# Designing a nanobody against a DUF1653 protein

The target is a DUF1653 domain-containing protein from Candidatus Nucleicultrix amoebiphila.

Target sequence: MTVSDPEVGSIYYHYRDIKGEKPYIVRCIALREENEEPTVIYEAQYGDRLTWDRRLNDWHAVIELDGQIISRFRKA

Starting nanobody, numbered sequentially rather than by an antibody scheme: DVQLQESGGGLVQAGGSLRLSCAASGSTGAFYFVGWWRQAPGKEREFVARIFGGGPTDLADSVKGRFTISIDSAENTLALQMNRLKPEDTAVYYCFANSNFSYWGQGTQVTVSS

Predicted starting complex, target first:
């Protein structure tokens, strides 16, 4: 039973991006200084190439869509 | 094709403990997270607990302090340790694994009697 963090350097898509038109690259996994909570640092590969942060549990938020449970982000 | 198989369910008195296990077989690659959902009769399926790579966990408020989720590296199985069980914990417990696809086990019955 292998469970892995988001892979640094890999491309991911938001769950609403069905066609994969807005790729994100994971740059690192950081820890929040106050509580050591893991945070995904990711960069848009479109537009102004902004860099974002999101807690790991929110990156893989449980999304119920059409009777299925999926993650907020999926690996390309 | 991934197959998940739960074990460890049963009948227990309120205040007791049970340990559930889940084994994965097939083309299992790495999952984003694995966890447990449960469904009581007449209710919708609800989240119980999940675990991410590196060890972080996420638990429903109703089970925090009583349930512990872990991966048993020796057995390569997902485990749910359930302590101080209450009648309200009575449900079928499902193992769940998430990657680009979602996989469910067949469920194991947990019954907590007064």
């Amino acid at each position: 039973m292998t469970v892995s963090d988001p892979e640094v350097g890999s491309i991911y898509y938001h769950y609403r991006d069905i066609k994969g038109e807005k790729p994100y690259i994971v740059r690192c996994i950081a820890l929040r200084e106050e509580n050591e909570e893991p945070t995904v640092i990711y960069e848009a590969q479109y537009g102004d190439r902004l860099t974002w942060d999101r807690r790991l549990n929110d990156w893989h938020a449980v999304i119920e869509l059409d009777g299925q449970i999926i993650s907020r982000f999926r690996k390309a | 094709d991934v197959q998940l198989q739960e074990s460890g369910g049963g009948l227990v008195q309120a205040g007791g403990s049970l340990r559930l296990s889940c084994a994965a077989s097939g083309s299992t690659g790495a999952f984003y997270f694995v966890g447990w959902w449960r469904q009581a009769p007449g209710k919708e399926r609800e989240f119980v607990a999940r675990i991410f790579g590196g060890g972080p966990t996420d638990l429903a408020d109703s089970v925090k302090g009583r349930f512990t989720i872990s991966i048993d590296s020796a057995e390569n199985t997902l485990a749910l340790q359930m302590n101080r069980l209450k009648p309200e914990d009575t449900a079928v417990y499902y193992c769940f694994a998430n990657s680009n696809f979602s996989y469910w086990g067949q469920g194991t019955q947990v019954t907590v009697s007064s």

None of these binders has been made or tested, so every structure and binding effect is a prediction.

## CDR1 and CDR3 along the target's C-terminal stretch

The first design combines Y32I, P56Y and N100V, and is predicted to bind far more weakly than the starting nanobody, our incumbent. In CDR1, Tyr32 lies against the target's His60, Ser71, Arg74 and Lys75 and hydrogen-bonds to the Lys75 backbone, whereas isoleucine reaches only His60. In CDR3, valine gives up Asn100's hydrogen bond to the same backbone. Tyr56 in CDR2 adds contacts with the target's Leu56 and Asn57, but the losses around Lys75 probably outweigh them.

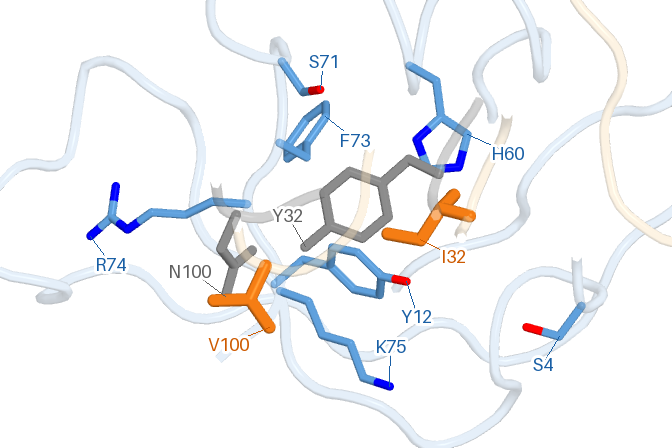
Y32I and N100V near the target's His60, Ser71, Arg74 and Lys75, with old side chains in gray, new ones in orange and target residues in blue. Throughout, dashed lines are the polar contacts of just the one model drawn; the description keeps to bonds found in a majority of the models.

With F96I, predicted affinity falls far below the incumbent's. Phe96 in CDR3 rests against Ile69, on a target strand, and isoleucine makes no lasting contact there. Both are hydrophobic, so the likely problem is shape: isoleucine is shorter and branches close to the backbone.

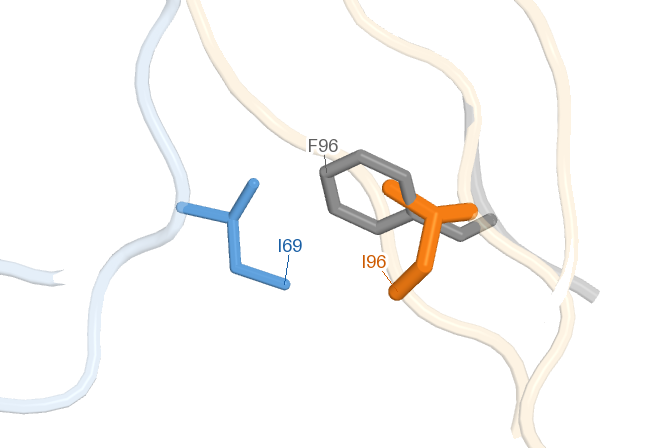
F96I beside the target's Ile69.

Per the model, S102G probably lowers affinity sharply. Ser102 in CDR3 hydrogen-bonds to the backbone of the target's Ile69, and the glycine variant cannot be placed reliably on the target. Removing the hydroxyl and making the loop more flexible could both contribute.

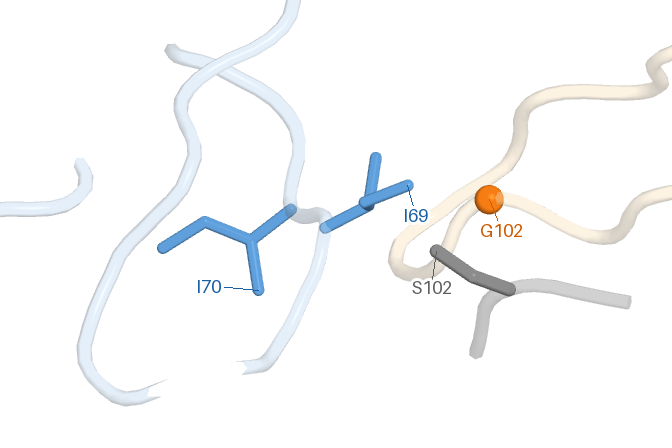
S102G with the target's Ile69 and Ile70.

Introduced together, Y32F, I51L and N100K are a major setback for predicted binding, leaving no trustworthy complex to inspect. Ile51 in CDR2 only grazes the target's Val3, while the other mutations remove the tyrosine hydroxyl and asparagine amide facing the Lys75 backbone. Those groups are plausible suspects, though this design cannot separate the effects.

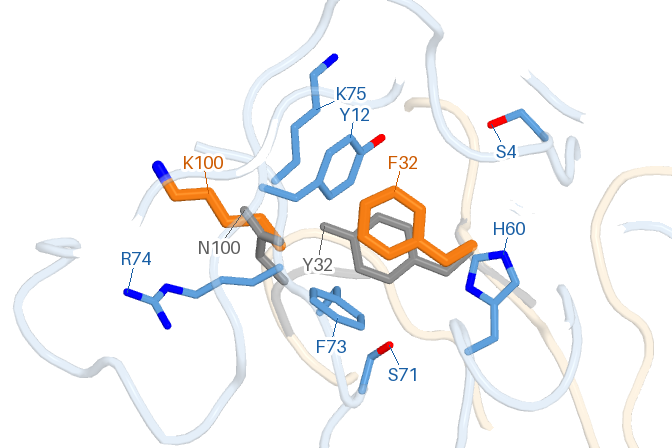
Y32F and N100K near the target's Ser71, Arg74 and Lys75.

## CDR1 and CDR2 around the target's N-terminus

The modeling suggests that G53L greatly loosens binding relative to the incumbent. Gly53 in CDR2 brushes the target's Val3, Ser4 and Asp5, and with leucine no convincing binding arrangement emerges. There may be no room for a large side chain, or the loop may need a conformation that glycine adopts more easily.

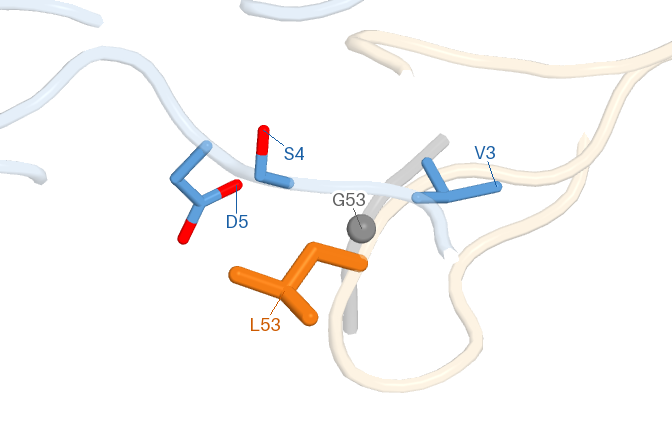
G53L beside the target's Val3, Ser4 and Asp5.

Next comes Y32L, which is expected to bind much more weakly than the incumbent. The model cannot settle on a position for this binder. Here the change at 32 stands alone, suggesting that hydrophobic bulk cannot replace a tyrosine that spans the target from His60 to Lys75 and supplies a hydrogen bond.

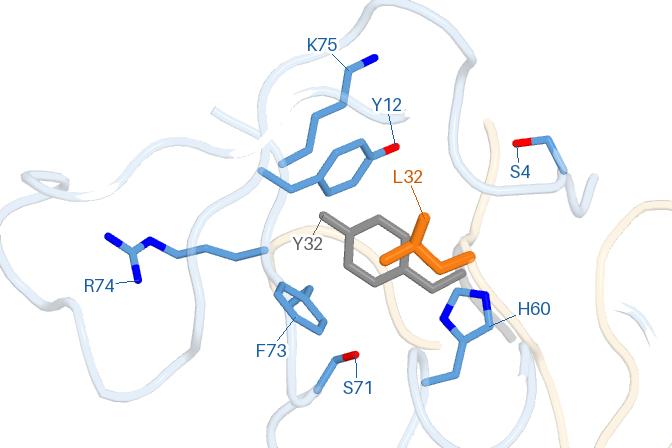
Y32L among the target's His60, Ser71, Arg74 and Lys75.

Computed affinity after G53I drops steeply against the incumbent. As with leucine, glycine's light contact with the target's Val3 to Asp5 gives way to an uncertain complex. Differently branched side chains fare alike, which points to a need for glycine's small size or backbone freedom.

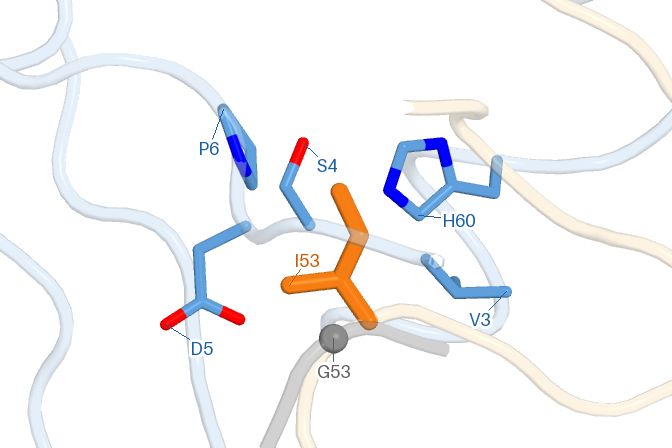
G53I near the target's Val3, Ser4, Asp5 and Pro6.

According to the model, combining A30S, Y32L and N100L probably costs a great deal of affinity. Ala30 in CDR1 touches the target's Thr2, and Tyr32 and Asn100 hold the Lys75 backbone, but the variant has no dependable placement. Y32L is already very damaging alone, so we learn little about its companions.

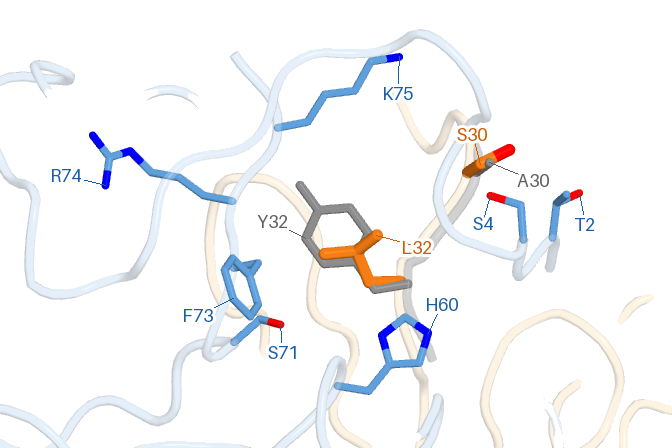
Y32L and A30S with the target's Thr2, His60, Arg74 and Lys75.

In this binder, F31L is a predicted improvement for binding. Phe31 in CDR1 leans on the target's Met1 and forms backbone-to-backbone hydrogen bonds with Thr2 and Ser4. Leucine preserves those bonds, while its side chain settles against Val3. The smaller, more flexible group may fit this strand better than a rigid ring. The F31L design becomes the incumbent.

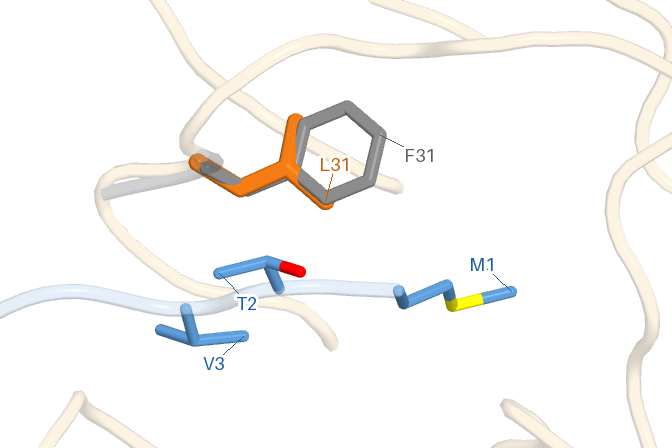
F31L against the target's Met1, Thr2 and Val3.

## CDR2 and the Ile69 patch

The modeling indicates that Y32M, R50L and P56T together make binding much looser than the incumbent's, with no credible complex. Arg50 in CDR2 hydrogen-bonds to the backbone of the target's Asn57 and His60, which leucine's side chain cannot do. The design also gives up Tyr32's ring and replaces Pro56, which sits against the target's Pro38. Any of these could contribute.

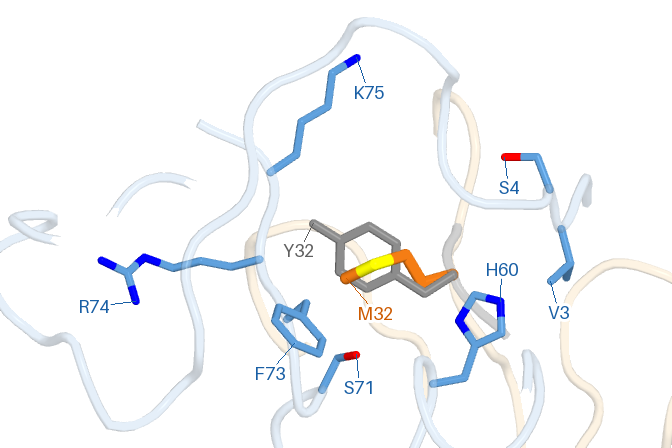
Y32M near the target's His60, Ser71, Arg74 and Lys75.

A design carrying F52I, G54S and P56E, all in CDR2, is predicted to bind more strongly than the incumbent. Gly54 has no steady partner, but Ser54 hydrogen-bonds to the target's Asp5 through both backbone and side chain, and touches Pro38. Ile52 keeps phenylalanine's contact with the target's Asn57 while losing Leu56, and Glu56 stays against Pro38. A hydroxyl suits an aspartate, making serine an attractive explanation, although no mutation is tested alone. All three join F31L in the new incumbent.

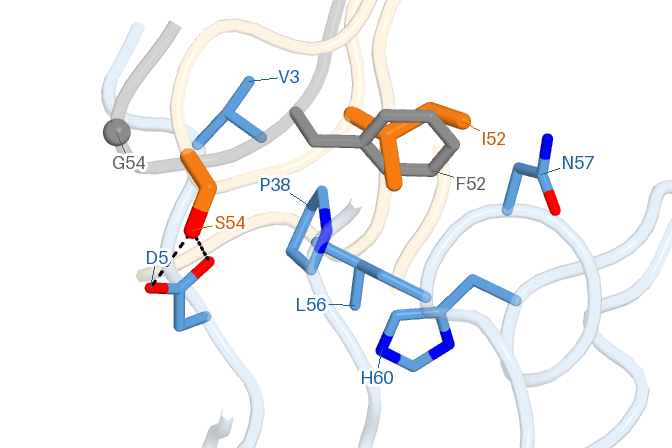
F52I and G54S with the target's Asp5, Pro38, Leu56 and Asn57.

With F96L, modeled affinity stays about level with the incumbent's. Leucine maintains Phe96's contact with the target's Ile69, and the binder's Phe33 joins in. An aromatic ring therefore seems optional, and leucine, branching farther out than isoleucine, may simply reach better. With no clear gain, the incumbent keeps Phe96.

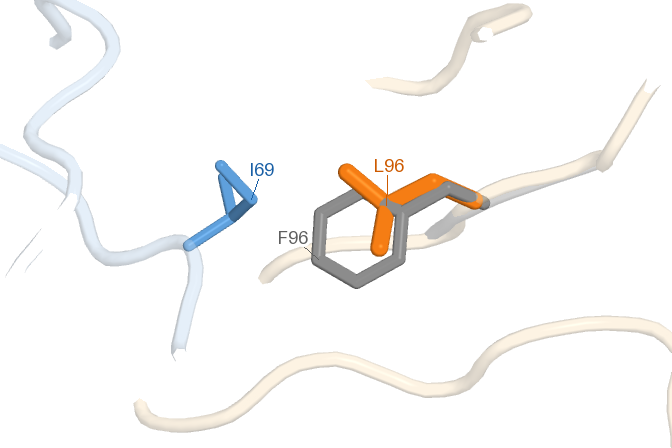
F96L beside the target's Ile69.

## Around the target's Val3, Asp5 and Asn57

Per the model, L31V, R50Y and I51D together probably reduce affinity severely, and the complex is too uncertain to read. In the incumbent, Leu31 covers the target's Met1 and Val3, while Arg50 bonds to the Asn57 and His60 backbone and rests against Val62. Valine shortens the first side chain, tyrosine removes the second's charged group, and Asp51 puts a charge at a hydrophobic position. Their separate costs are unknown.

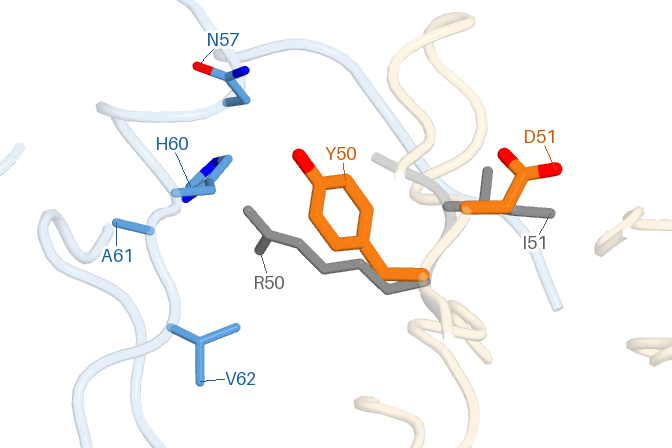
R50Y and I51D, laid onto the earlier design's pose, near the target's Asn57, His60 and Val62.

Added to the incumbent, T28I, L31F and S54R are a large predicted setback. Arg54 forms a salt bridge with the target's Asp5 in place of serine's side-chain hydrogen bond, and reaches the target's Ile29 and Leu56. In CDR1, Thr28 skims the target's Met1, whereas Ile28 meets Val3. However, Phe31 loses leucine's contacts with Met1 and Val3 and its backbone bond to Thr2, and the framework's Asn76 releases the Met1 backbone. The disturbed strand pairing may cost more than the salt bridge returns.

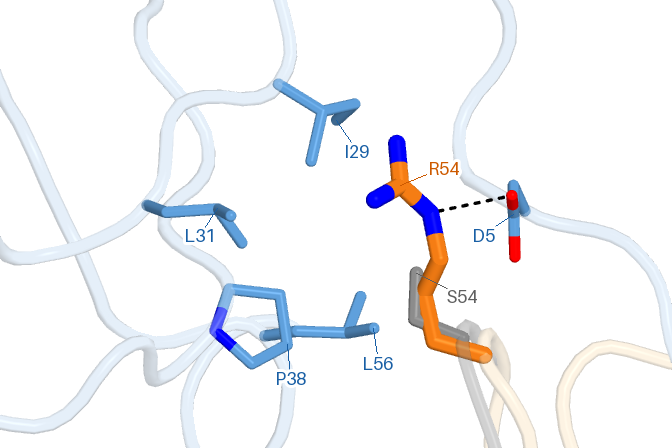
S54R with the target's Asp5, Ile29, Pro38 and Leu56.

The modeled complex suggests that R50I loosens binding relative to the incumbent. Isoleucine retains the contact with the target's Val62 but cannot make arginine's hydrogen bonds to the Asn57 and His60 backbone. The binder's Tyr32 also loses some contact with His60 and Lys75. New hydrophobic contacts from the binder's Phe33 and Ile52 apparently fail to compensate.

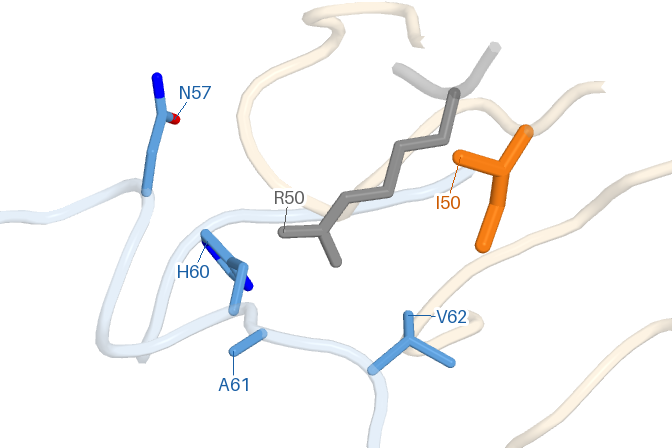
R50I near the target's Asn57, His60, Ala61 and Val62.

The L31G design is computed to bind far more weakly than the incumbent. Glycine keeps the backbone hydrogen bonds to the target's Thr2 and Ser4 but has no side chain to lay against Met1 and Val3. Backbone pairing alone appears insufficient, and extra flexibility may add to the cost.

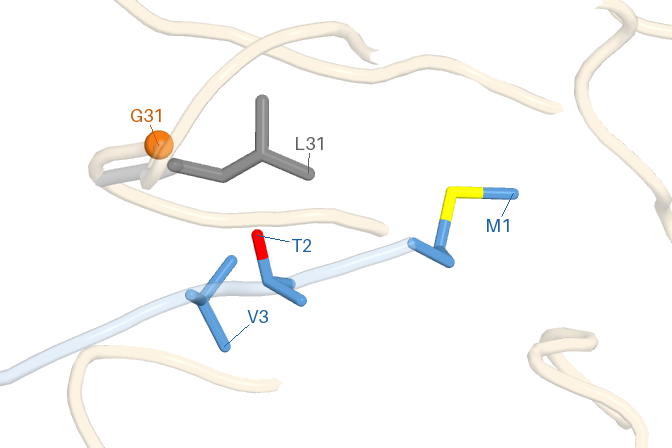
L31G beside the target's Met1, Thr2 and Val3.

Following L31V, F96W and S102Y, expected affinity is far below the incumbent's, and the binder's position is unresolved. Valine shortens the side chain facing the target's Met1 and Val3. Tryptophan and tyrosine add bulk where Phe96 touches the target's Ile69 and Ser102 bonds to its backbone. Crowding is plausible, but no single mutation can be blamed.

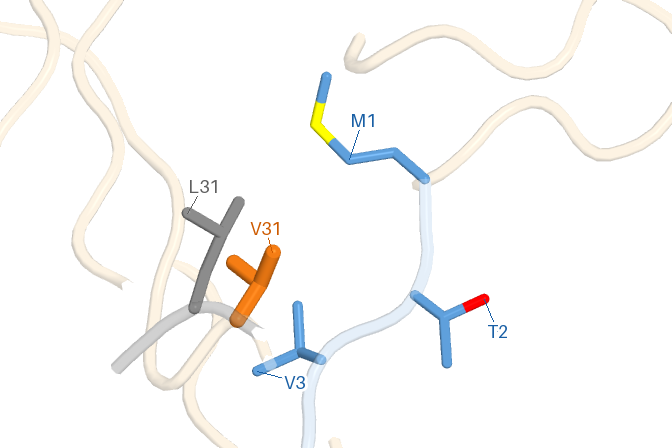
L31V with the target's Met1, Thr2 and Val3.

## What this target wants

The best design carries F31L, F52I, G54S and P56E. It is predicted to bind far better than the starting nanobody, and its interface is modeled with confidence.

Final sequence: DVQLQESGGGLVQAGGSLRLSCAASGSTGALYFVGWWRQAPGKEREFVARIIGSGETDLADSVKGRFTISIDSAENTLALQMNRLKPEDTAVYYCFANSNFSYWGQGTQVTVSS

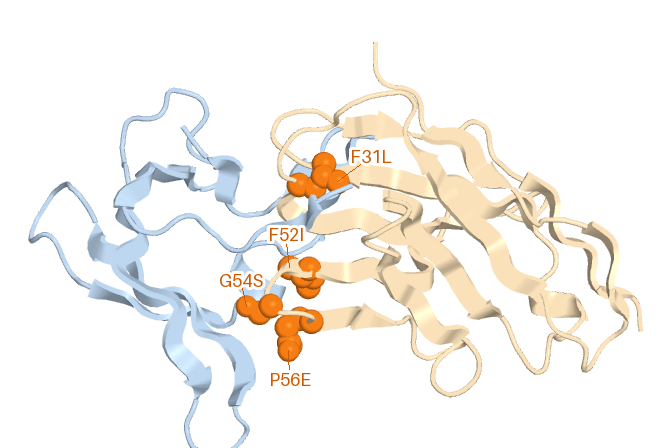
The whole final complex, with the target in pale blue, the binder in pale orange and side chains that differ from the start as orange spheres.

At the target's N-terminal strand, the predictions favor backbone pairing with Thr2 and Ser4, backed by a medium-sized hydrophobic side chain over Met1 and Val3. Leucine at binder position 31 does better than phenylalanine or glycine. Nearby, they favor keeping Gly53 and placing a small hydrogen-bond donor, Ser54, toward the target's Asp5, though serine's support comes only in combination with Ile52 and Glu56.

Elsewhere, the predictions favor side chains that can hydrogen-bond to the target's backbone: Tyr32 and Asn100 for Lys75, Arg50 for Asn57 and His60, and Ser102 for Ile69. Single mutations support the tyrosine, arginine and serine, while Asn100 changes only alongside Tyr32. The side chain of the target's Ile69 suits phenylalanine or leucine at binder position 96, with the framework's Trp37 and Trp104 beside it.

The predictions argue against bulk at binder position 53, isoleucine at 96, glycine at 31 or 102, and trading a backbone-binding polar group for a purely hydrophobic one.